The starting design is a 93-residue helical minibinder set against a YdhG-like domain-containing protein from the Sinorhizobium/Ensifer group.

Target sequence: MSKTVNDYIAGLSGTPAEVAKELHGAILAAGGTKDIVKWGHAVYEAGGPVCLIKAAKDHVTLGFWRGADMLDLDPRLAKGGGKGDMAYIKVKVVGEVDQAQMARLVARGIALNAEKGDPFKS

Starting design: SNNFYYAFGAANYLLYKTAKKKAKKSGDEELLSFLNEKVQDIVDEFLKNGGAKSYFDDEEDLEDEKEKYESMSDEELKEYAIQVFKDIIEALQ

Predicted starting complex, target first:
């Protein structure tokens, strides 16, 4: 079991590892979150969960807990199935989500948690 | 909404089923008790609310998760499942 997000990423291979490393760096550079491994993948928190990355075989899923309120920011965001407000981008190659766009996404998610509270509790 | 089913998806349902199957086969009453007493209600709620259409319901991603759980030793899977479900239970409080 991975103990840190860096440990989680170090266990990956191939293109998903490169993508995860880039996304992780961009999320940290956006600032304002604390990274932790939860539920078997990387989670980034600020007043509750903000976003996640989870590597698959041929992509990395970038998810936002407040994603339903963020669809205007990026046409690649798609709501997941089920009853939640999360939205996801499936990132297949390095560079698909640049650092400036990540900063906008992360900042919006942080602001929504500040406005509406912890997604798990509100 | 205070709906925590975003953290409990098809992969965690697969983990639940795999852990329960292994615990039954090995006679691990501690793990069975935990799953039946602490987790079953969460699983039931997941299934009532459309279950398999949750996050990460891409067939390839789910198959990758299934292979991951099946390749783990019984002790590794037990430790992993307990930690994942404790994290979910805590998030729901």
């Amino acid at each position: 079991m991975s103990k840190t997000v860096n440990d989680y990423i170090a266990g990956l291979s191939g293109t998903p590892a490169e993508v995860a490393k880039e996304l992780h760096g961009a999320i940290l550079a956006a600032g304002g979150t604390k990274d932790i491994v939860k539920w078997g993948h990387a989670v980034y928190e600020a007043g509750g969960p903000v976003c996640l990355i989870k590597a698959a075989k041929d992509h990395v899923t970038l998810g936002f807990w407040r994603g339903a309120d963020m669809l205007d920011l990026d046409p690649r965001l798609a709501k997941g199935g089920g009853k939640g407000d999360m939205a996801y981008i499936k990132v297949k190659v390095v560079g698909e989500v640049d650092q400036a766009q990540m900063a906008r996404l992360v900042a919006r998610g942080i602001a929504l948690n500040a406005e509406k509270g912890d997604p798990f509790k509100s | 909404s205070n709906n925590f089913y975003y953290a409990f998806g098809a992969a965690n349902y697969l983990l639940y089923k795999t852990a329960k199957k292994k615990a039954k086969k090995s006679g691990d009453e501690e793990l069975l008790s935990f799953l039946n007493e602490k987790v079953q209600d969460i699983v039931d709620e997941f299934l009532k609310n459309g279950g398999a259409k949750s996050y990460f319901d891409d067939e390839e991603d789910l198959e990758d998760e299934k292979e991951k759980y099946e390749s783990m030793s019984d002790e590794e899977l037990k430790e992993y499942a307990i930690q994942v479900f404790k994290d979910i239970i805590e998030a729901l409080q």

Every structure and outcome here is a model's prediction, with no experiment behind it. Target residues are marked as such, and all others belong to the binder.

In helix 1, Y6 lies against target W65, D85 and M86. A loop brings Y55 to target G84 and M86 and pairs D58 with target K90. Helix 4 adds polar contacts, including a salt bridge from E65 to target K54, while helix 5 rests on target M1, G40 and F120. Each candidate is made from, and compared with, the best design so far, called the baseline.

## Candidate 1

Q: S1 grazes target S122, loop residue Y55 rests on target G84 and M86, and D87 in helix 5 brushes target W39. What does S1Y+Y55N+D87L do?

A: It comes out behind in the prediction, and the starting design remains the baseline. The binder cannot be placed reliably, so its new contacts are unknown. Losing the ring at 55 is a plausible cause, though no mutation is isolated.

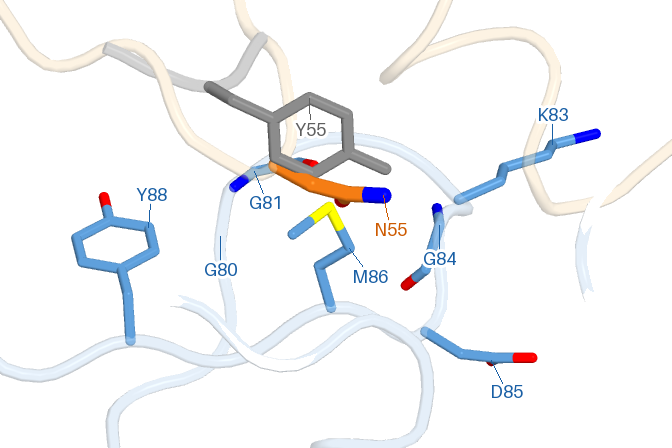
Y55N is shown near target G84, M86 and Y88, with the old side chain gray, the new one orange and target residues blue. Each close-up shows one of several predicted models, with close polar atoms joined by dashes; only those that persist from model to model count as bonds in the text.

## Candidate 2

Q: Loop residue D57 has no lasting contact with the target. How does D57A fare?

A: The prediction is essentially unchanged, and D57 stays. Alanine finds no partner either, and Y6 stops resting on target D85. In this pose, the aspartate seems to contribute little.

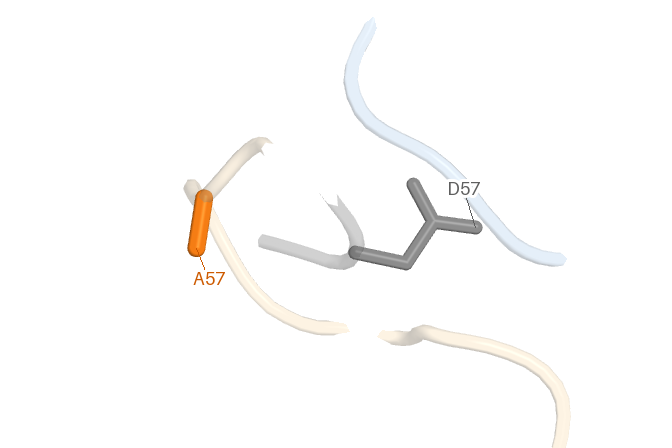
D57A is shown with the old binder laid onto the new pose and no target residue close enough to draw.

## Candidate 3

Q: Y6 contacts target W65, D85 and M86 and hydrogen-bonds to the target D85 backbone. In the loop, F56 skims target Y88 and D58 pairs with target K90. What follows from Y6F+F56V+D58L?

A: The combination is expected to hurt badly and is dropped. No trustworthy pose emerges. Removing a hydroxyl, a ring or a charge could each matter, and their effects cannot be separated.

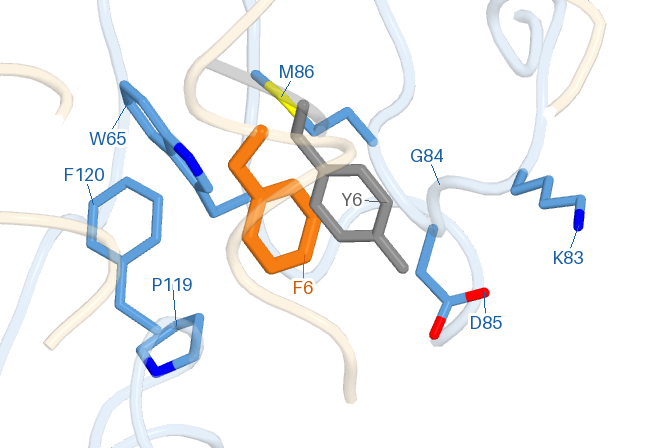
Y6F is laid onto the earlier design's pose, beside target W65, D85, M86 and F120.

## Candidate 4

Q: G9, in the loop after helix 1, makes no persistent target contact. Does G9S matter?

A: It comes out far ahead in the prediction and becomes the baseline. S9 has no steady partner either, but in helix 5, E79 now meets target M1 and D87 meets target K38. Serine allows fewer backbone conformations than glycine, so it may steady the loop and help position the helices.

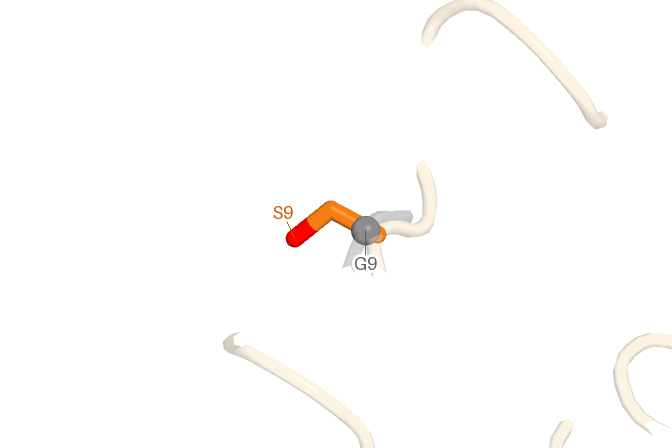
G9S is shown with no target residue near enough to draw.

## Candidate 5

Q: L14 in helix 2 and S71 in helix 4 lack stable target contacts, while loop residue S54 grazes target G81. How does L14I+S54A+S71K compare?

A: It is predicted to bind much more weakly and is set aside. A54 brushes target G81 and G82, and I14 and K71 remain unengaged. I88 gains target W39, but Y55 leaves target G80 and Y88, and D64 loses its hydrogen bond to the target K57 backbone. The binder may sit differently, with no single mutation clearly responsible.

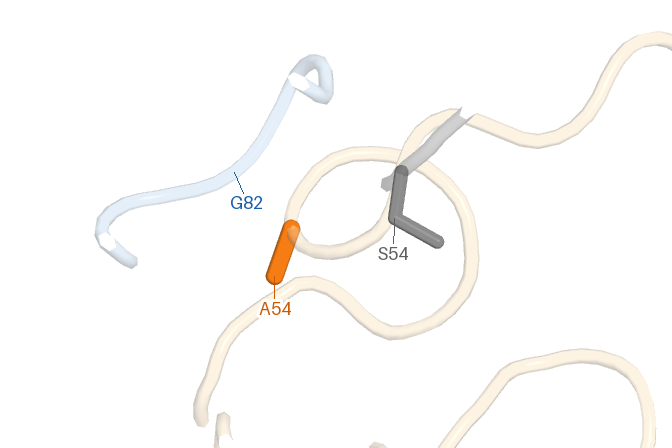
S54A appears near target G82, with the old binder laid onto the new pose.

## Candidate 6

Q: K22 in helix 2 has no regular target partner. In the loop, K53 just reaches target G82, and Y55 lies on target G80 and Y88. What does K22R+K53D+Y55F do?

A: The set is expected to help, and it joins G9S in the baseline. R22 stays unengaged, D53 forms a backbone-to-backbone hydrogen bond with target G82, F55 settles on target M86, and S54 gains target G84. Phenylalanine suits the nonpolar methionine, and the loop may fit more closely, but this comparison cannot assign credit.

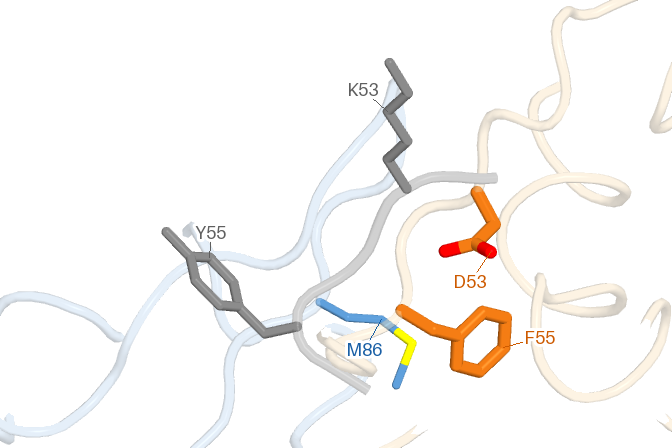
Y55F and K53D are shown with target M86, the old binder laid onto the new pose.

## Candidate 7

Q: Y80 in helix 5 lies against target M1 and G40. What happens with Y80N?

A: The candidate falls far behind in the prediction, so Y80 is kept. N80 holds no steady contact, E79 leaves target M1, and Y6 loses its hydrogen bond to target D85. Asparagine is probably too small and polar to replace a broad ring on this surface.

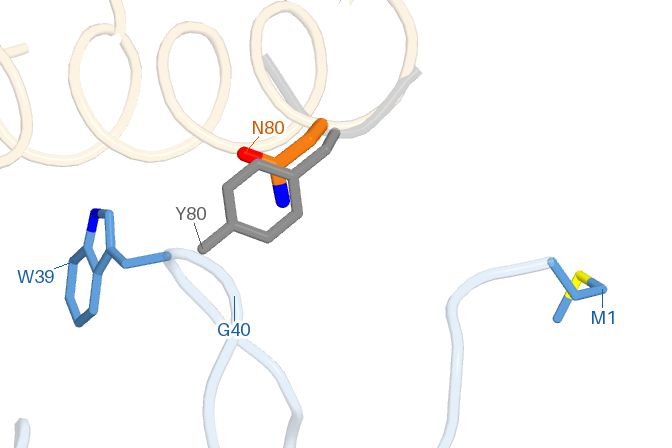
Y80N is shown beside target M1, W39 and G40.

## Candidate 8

Q: The D53 backbone bonds to target G82, and F56 rests on target T61 and Y88. D87 contacts target K38 and W39, hydrogen-bonding to the latter's backbone. How does D53Y+F56Y+D87W fare?

A: Much weaker binding is predicted, and the baseline holds. Y53 only grazes target G82, as Y56 does target Y88. W87 touches target V37, K38 and W39 without the hydrogen bond. Y6 gains a backbone hydrogen bond with target W65, but S54 leaves target G84 and D57 loses a salt bridge to target K54. The added bulk may collectively unseat the loop.

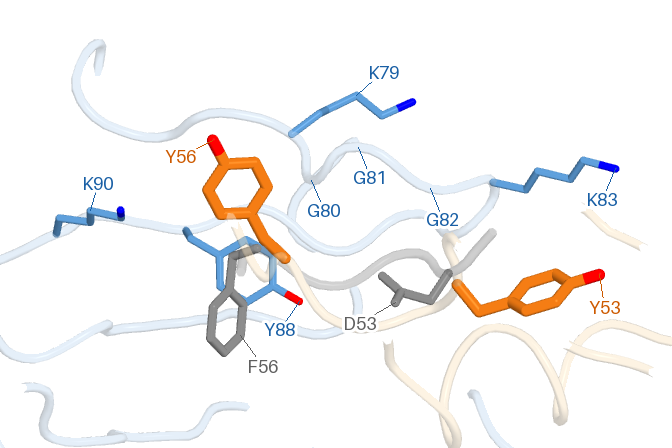
F56Y and D53Y are shown near target G82, Y88 and K90.

## Candidate 9

Q: A91 in helix 5 sits against target F120. What is the effect of A91L?

A: It is expected to hurt and is not kept. Leucine reaches both target W39 and F120, and F55 gains target Y88. However, the hydrogen bonds from Y6 to target D85 and from D53 to target G82 disappear, as does the S54 contact with target G84. A larger side chain here may shift the rest of the interface.

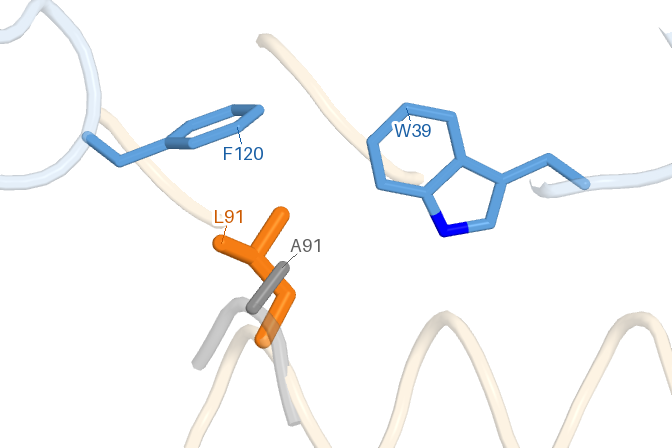
A91L is shown with target W39 and F120.

## Candidate 10

Q: The ring of loop residue F56 covers target T61 and Y88. What does F56T change?

A: The two designs come out about level in the prediction, and F56 stays. T56 contacts target Y88 and K90, with a backbone hydrogen bond to the latter, and S54 gains one to target Y88. F55 leaves target M86, while the Y6 bond moves to the backbone of target D85. New polar contacts may offset the lost ring.

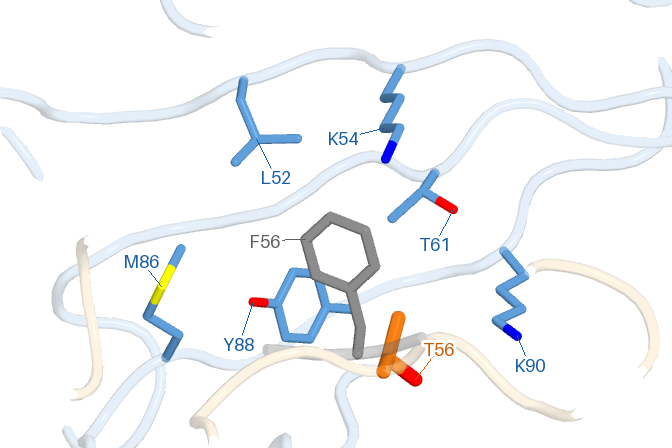
F56T is shown among target T61, M86, Y88 and K90.

## Candidate 11

Q: N2, near the chain's start, brushes target K83, K48 in helix 3 has no steady partner, and D57 forms a salt bridge with target K54. How does N2D+K48E+D57P compare?

A: It comes out well behind in the prediction, a large setback, and is discarded. None of the new residues holds a target contact, and S54 leaves target G84. Proline removes a charge and constrains the loop, making it a suspect, though the other mutations may contribute.

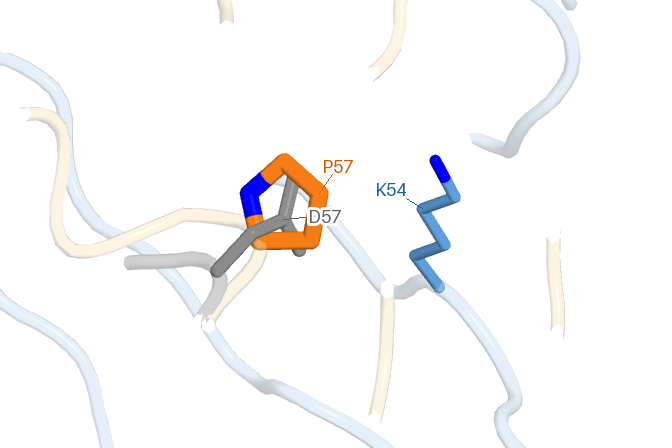
D57P is shown with target K54.

## Candidate 12

Q: N3 in helix 1 leans on target F120 and hydrogen-bonds to its backbone. What happens with N3W?

A: This mutation is expected to hurt greatly, so N3 remains. W3 makes no lasting contact and S54 leaves target G84, despite new contacts from Y6, D53 and I88 to target W65, G82 and W39, respectively. Tryptophan probably cannot reproduce the small amide's fit against the target backbone.

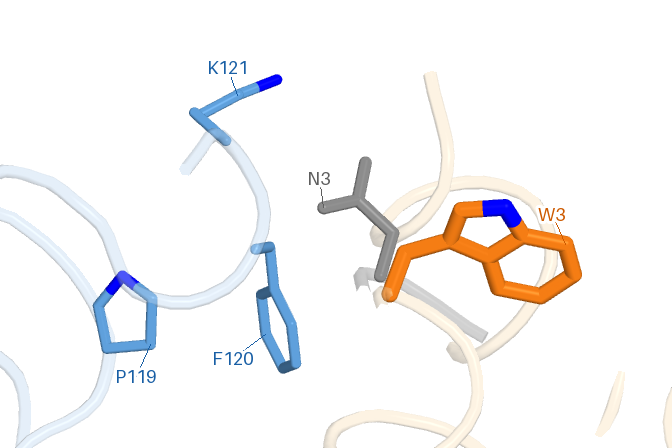
N3W is shown beside target P119, F120 and K121.

## Candidate 13

Q: D57 pairs its charge with target K54. What does D57P do on its own?

A: It is predicted to bind far more weakly and is rejected. P57 meets target Y88 and E60 pairs with target K90, but the original salt bridge is gone. F56 leaves target Y88, S54 leaves target G84, and Y6 loses its bond to target D85. Alanine is tolerated in the starting design, which lacks this bridge, so the cost may reflect the lost pairing, proline's rigid backbone, or both.

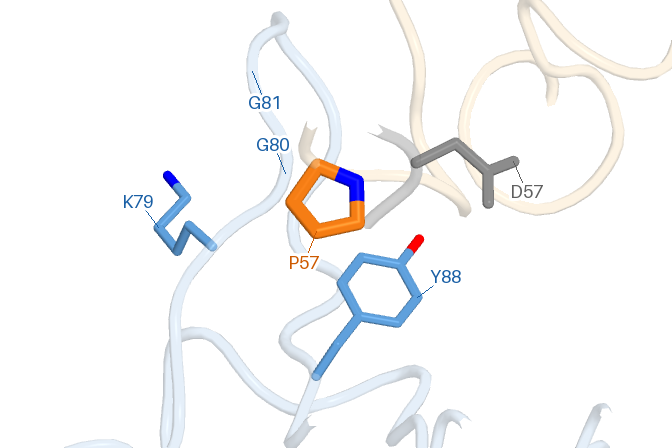
D57P appears near target K79, G80, G81 and Y88, with the old binder laid onto the new pose.

## Candidate 14

Q: Loop residue F55 rests on target M86. How does F55Y fare?

A: Tyrosine comes out behind in the prediction, and phenylalanine stays. Y55 keeps target M86 and adds a hydrogen bond to target H41, while A7 gains target F120. These contacts do not explain the result, though stripping water from the hydroxyl may cost more than its bond returns. This reversal suggests that Y55F contributes to the gain in candidate 6.

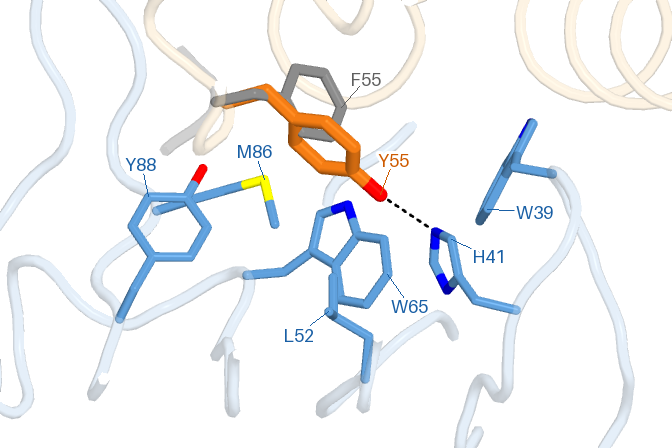
F55Y is shown among target W39, H41, W65, M86 and Y88.

## Candidate 15

Q: N3 bonds to the backbone of target F120, D53 to that of target G82, and F55 contacts target M86. What follows from N3I+D53H+F55V?

A: Weaker binding is predicted, leaving the baseline in place. I3 touches target F120 without the hydrogen bond, H53 has no stable contact, V55 shifts to target G80 and G81, and S54 leaves target G84. Both the lost bonds and the smaller side chain at 55 could contribute.

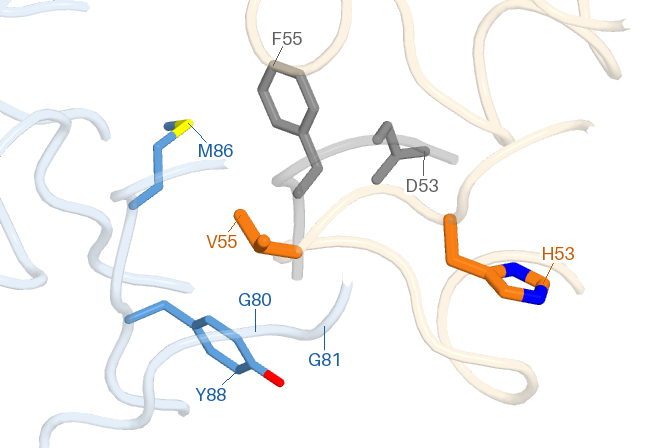
F55V and D53H are shown near target G80, G81, M86 and Y88.

## Candidate 16

Q: N3 both touches target F120 and bonds to its backbone. What is the effect of N3M?

A: It is expected to hurt and is not carried forward. M3 finds no steady partner, D53 loses its bond to target G82, and D57 its bridge to target K54. Tryptophan, isoleucine and methionine all forfeit the hydrogen bond at position 3, suggesting that asparagine's polar group matters.

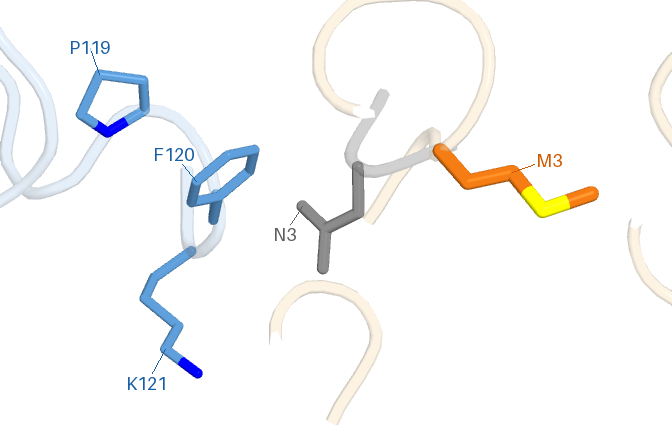
N3M is shown beside target P119, F120 and K121.

## Candidate 17

Q: S33 in helix 3 makes no sustained target contact. Does S33E matter?

A: It makes little difference to the prediction, and S33 is retained. E33 does not engage the target either, so the added charge probably faces solvent.

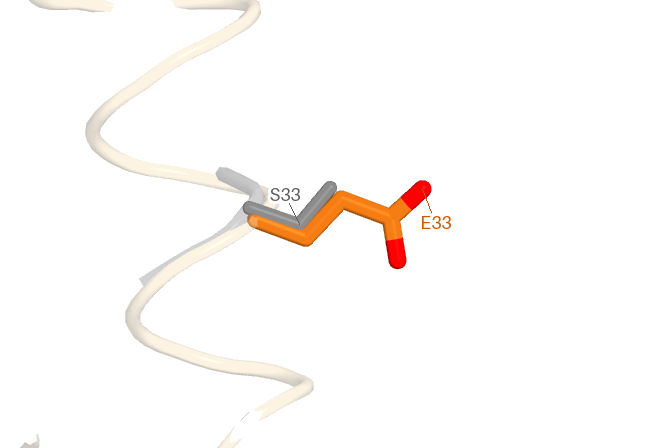
S33E is shown with no target residue within drawing distance.

## Candidate 18

Q: Loop residue S54 sits against target G84. How does S54Y compare?

A: The candidate is predicted to bind more weakly, so serine stays. Y54 only skims target G80, G81, K83 and G84, although A7 gains target F120. Serine may nestle against this glycine-rich loop in a way that a large ring cannot.

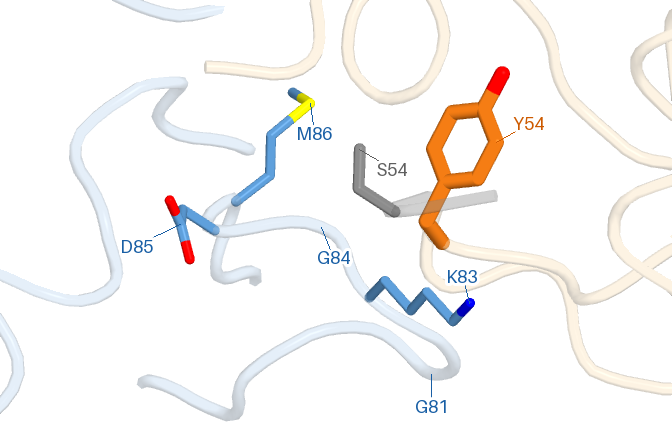
S54Y is shown near target G81, K83, G84, D85 and M86.

## Candidate 19

Q: Y6 lies among target W65, M86, P119 and F120 and hydrogen-bonds to target D85. F56 contacts target T61 and Y88, and E67 in helix 4 pairs with target K57. What does Y6I+F56Q+E67W do?

A: It lands far behind in the prediction and is dropped. I6 keeps the nonpolar contacts but lacks the hydrogen bond, Q56 retains only target Y88, and W67 has no steady partner. D57 also loses its bridge to target K54. The lost polar interactions are a likely cause, though no mutation can be singled out.

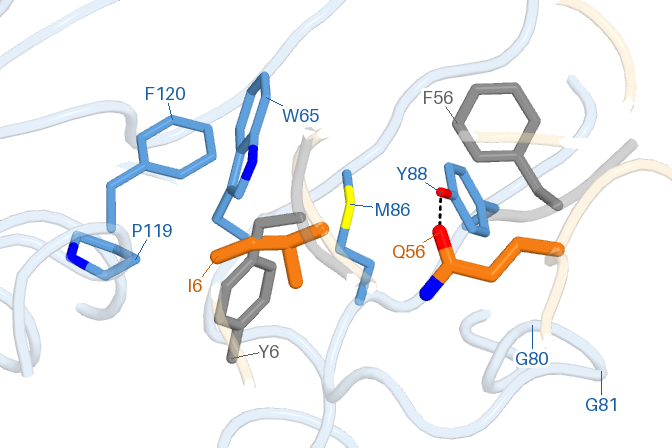
F56Q and Y6I are shown with target W65, M86, Y88, P119 and F120.

## The resulting design

The best design overall is candidate 6, which carries G9S+K22R+K53D+Y55F. It comes out far ahead of the starting design in the prediction, and its interface is modelled with confidence.

Final sequence: SNNFYYAFSAANYLLYKTAKKRAKKSGDEELLSFLNEKVQDIVDEFLKNGGADSFFDDEEDLEDEKEKYESMSDEELKEYAIQVFKDIIEALQ

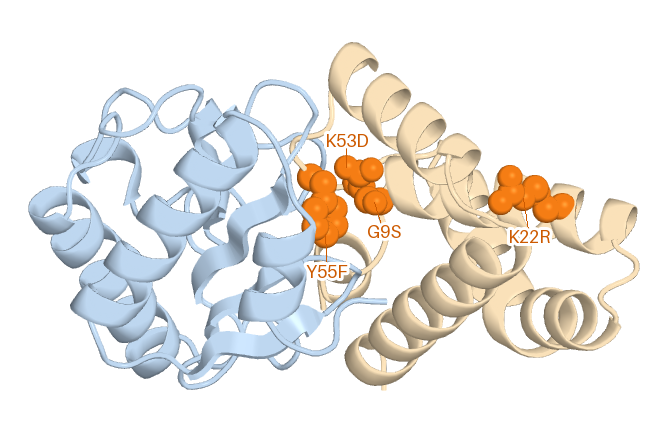
The whole final complex is shown with the target pale blue, the binder pale orange and the side chains that differ from the start as orange spheres.

## What this target wants

The predictions favor aromatic side chains on the target's nonpolar patches: tyrosine at 80 against target M1 and G40, and phenylalanine at 55 on target M86. Tyrosine at 6 also appears well suited to target W65, M86, F120 and D85, though it is changed only alongside other residues. Near target F120, asparagine is preferred at 3 and a small alanine at 91. Without touching the target steadily, serine at 9 is strongly favored over glycine.

The favored design meets the target's lysines with acidic residues: D57 and E65 at target K54, D58 and D61 at target K90, and E67 at target K57. D87 bonds to the backbone of target W39. Along the target's glycine-rich loop, the design uses a backbone hydrogen bond from 53 and a compact serine at 54, while nearby position 56 accepts phenylalanine or threonine.

The predictions argue against proline at 57, a small polar replacement at 80, a ring hydroxyl at 55, and extra bulk at 3, 54 or 91, where any new contact tends to come at the expense of existing ones.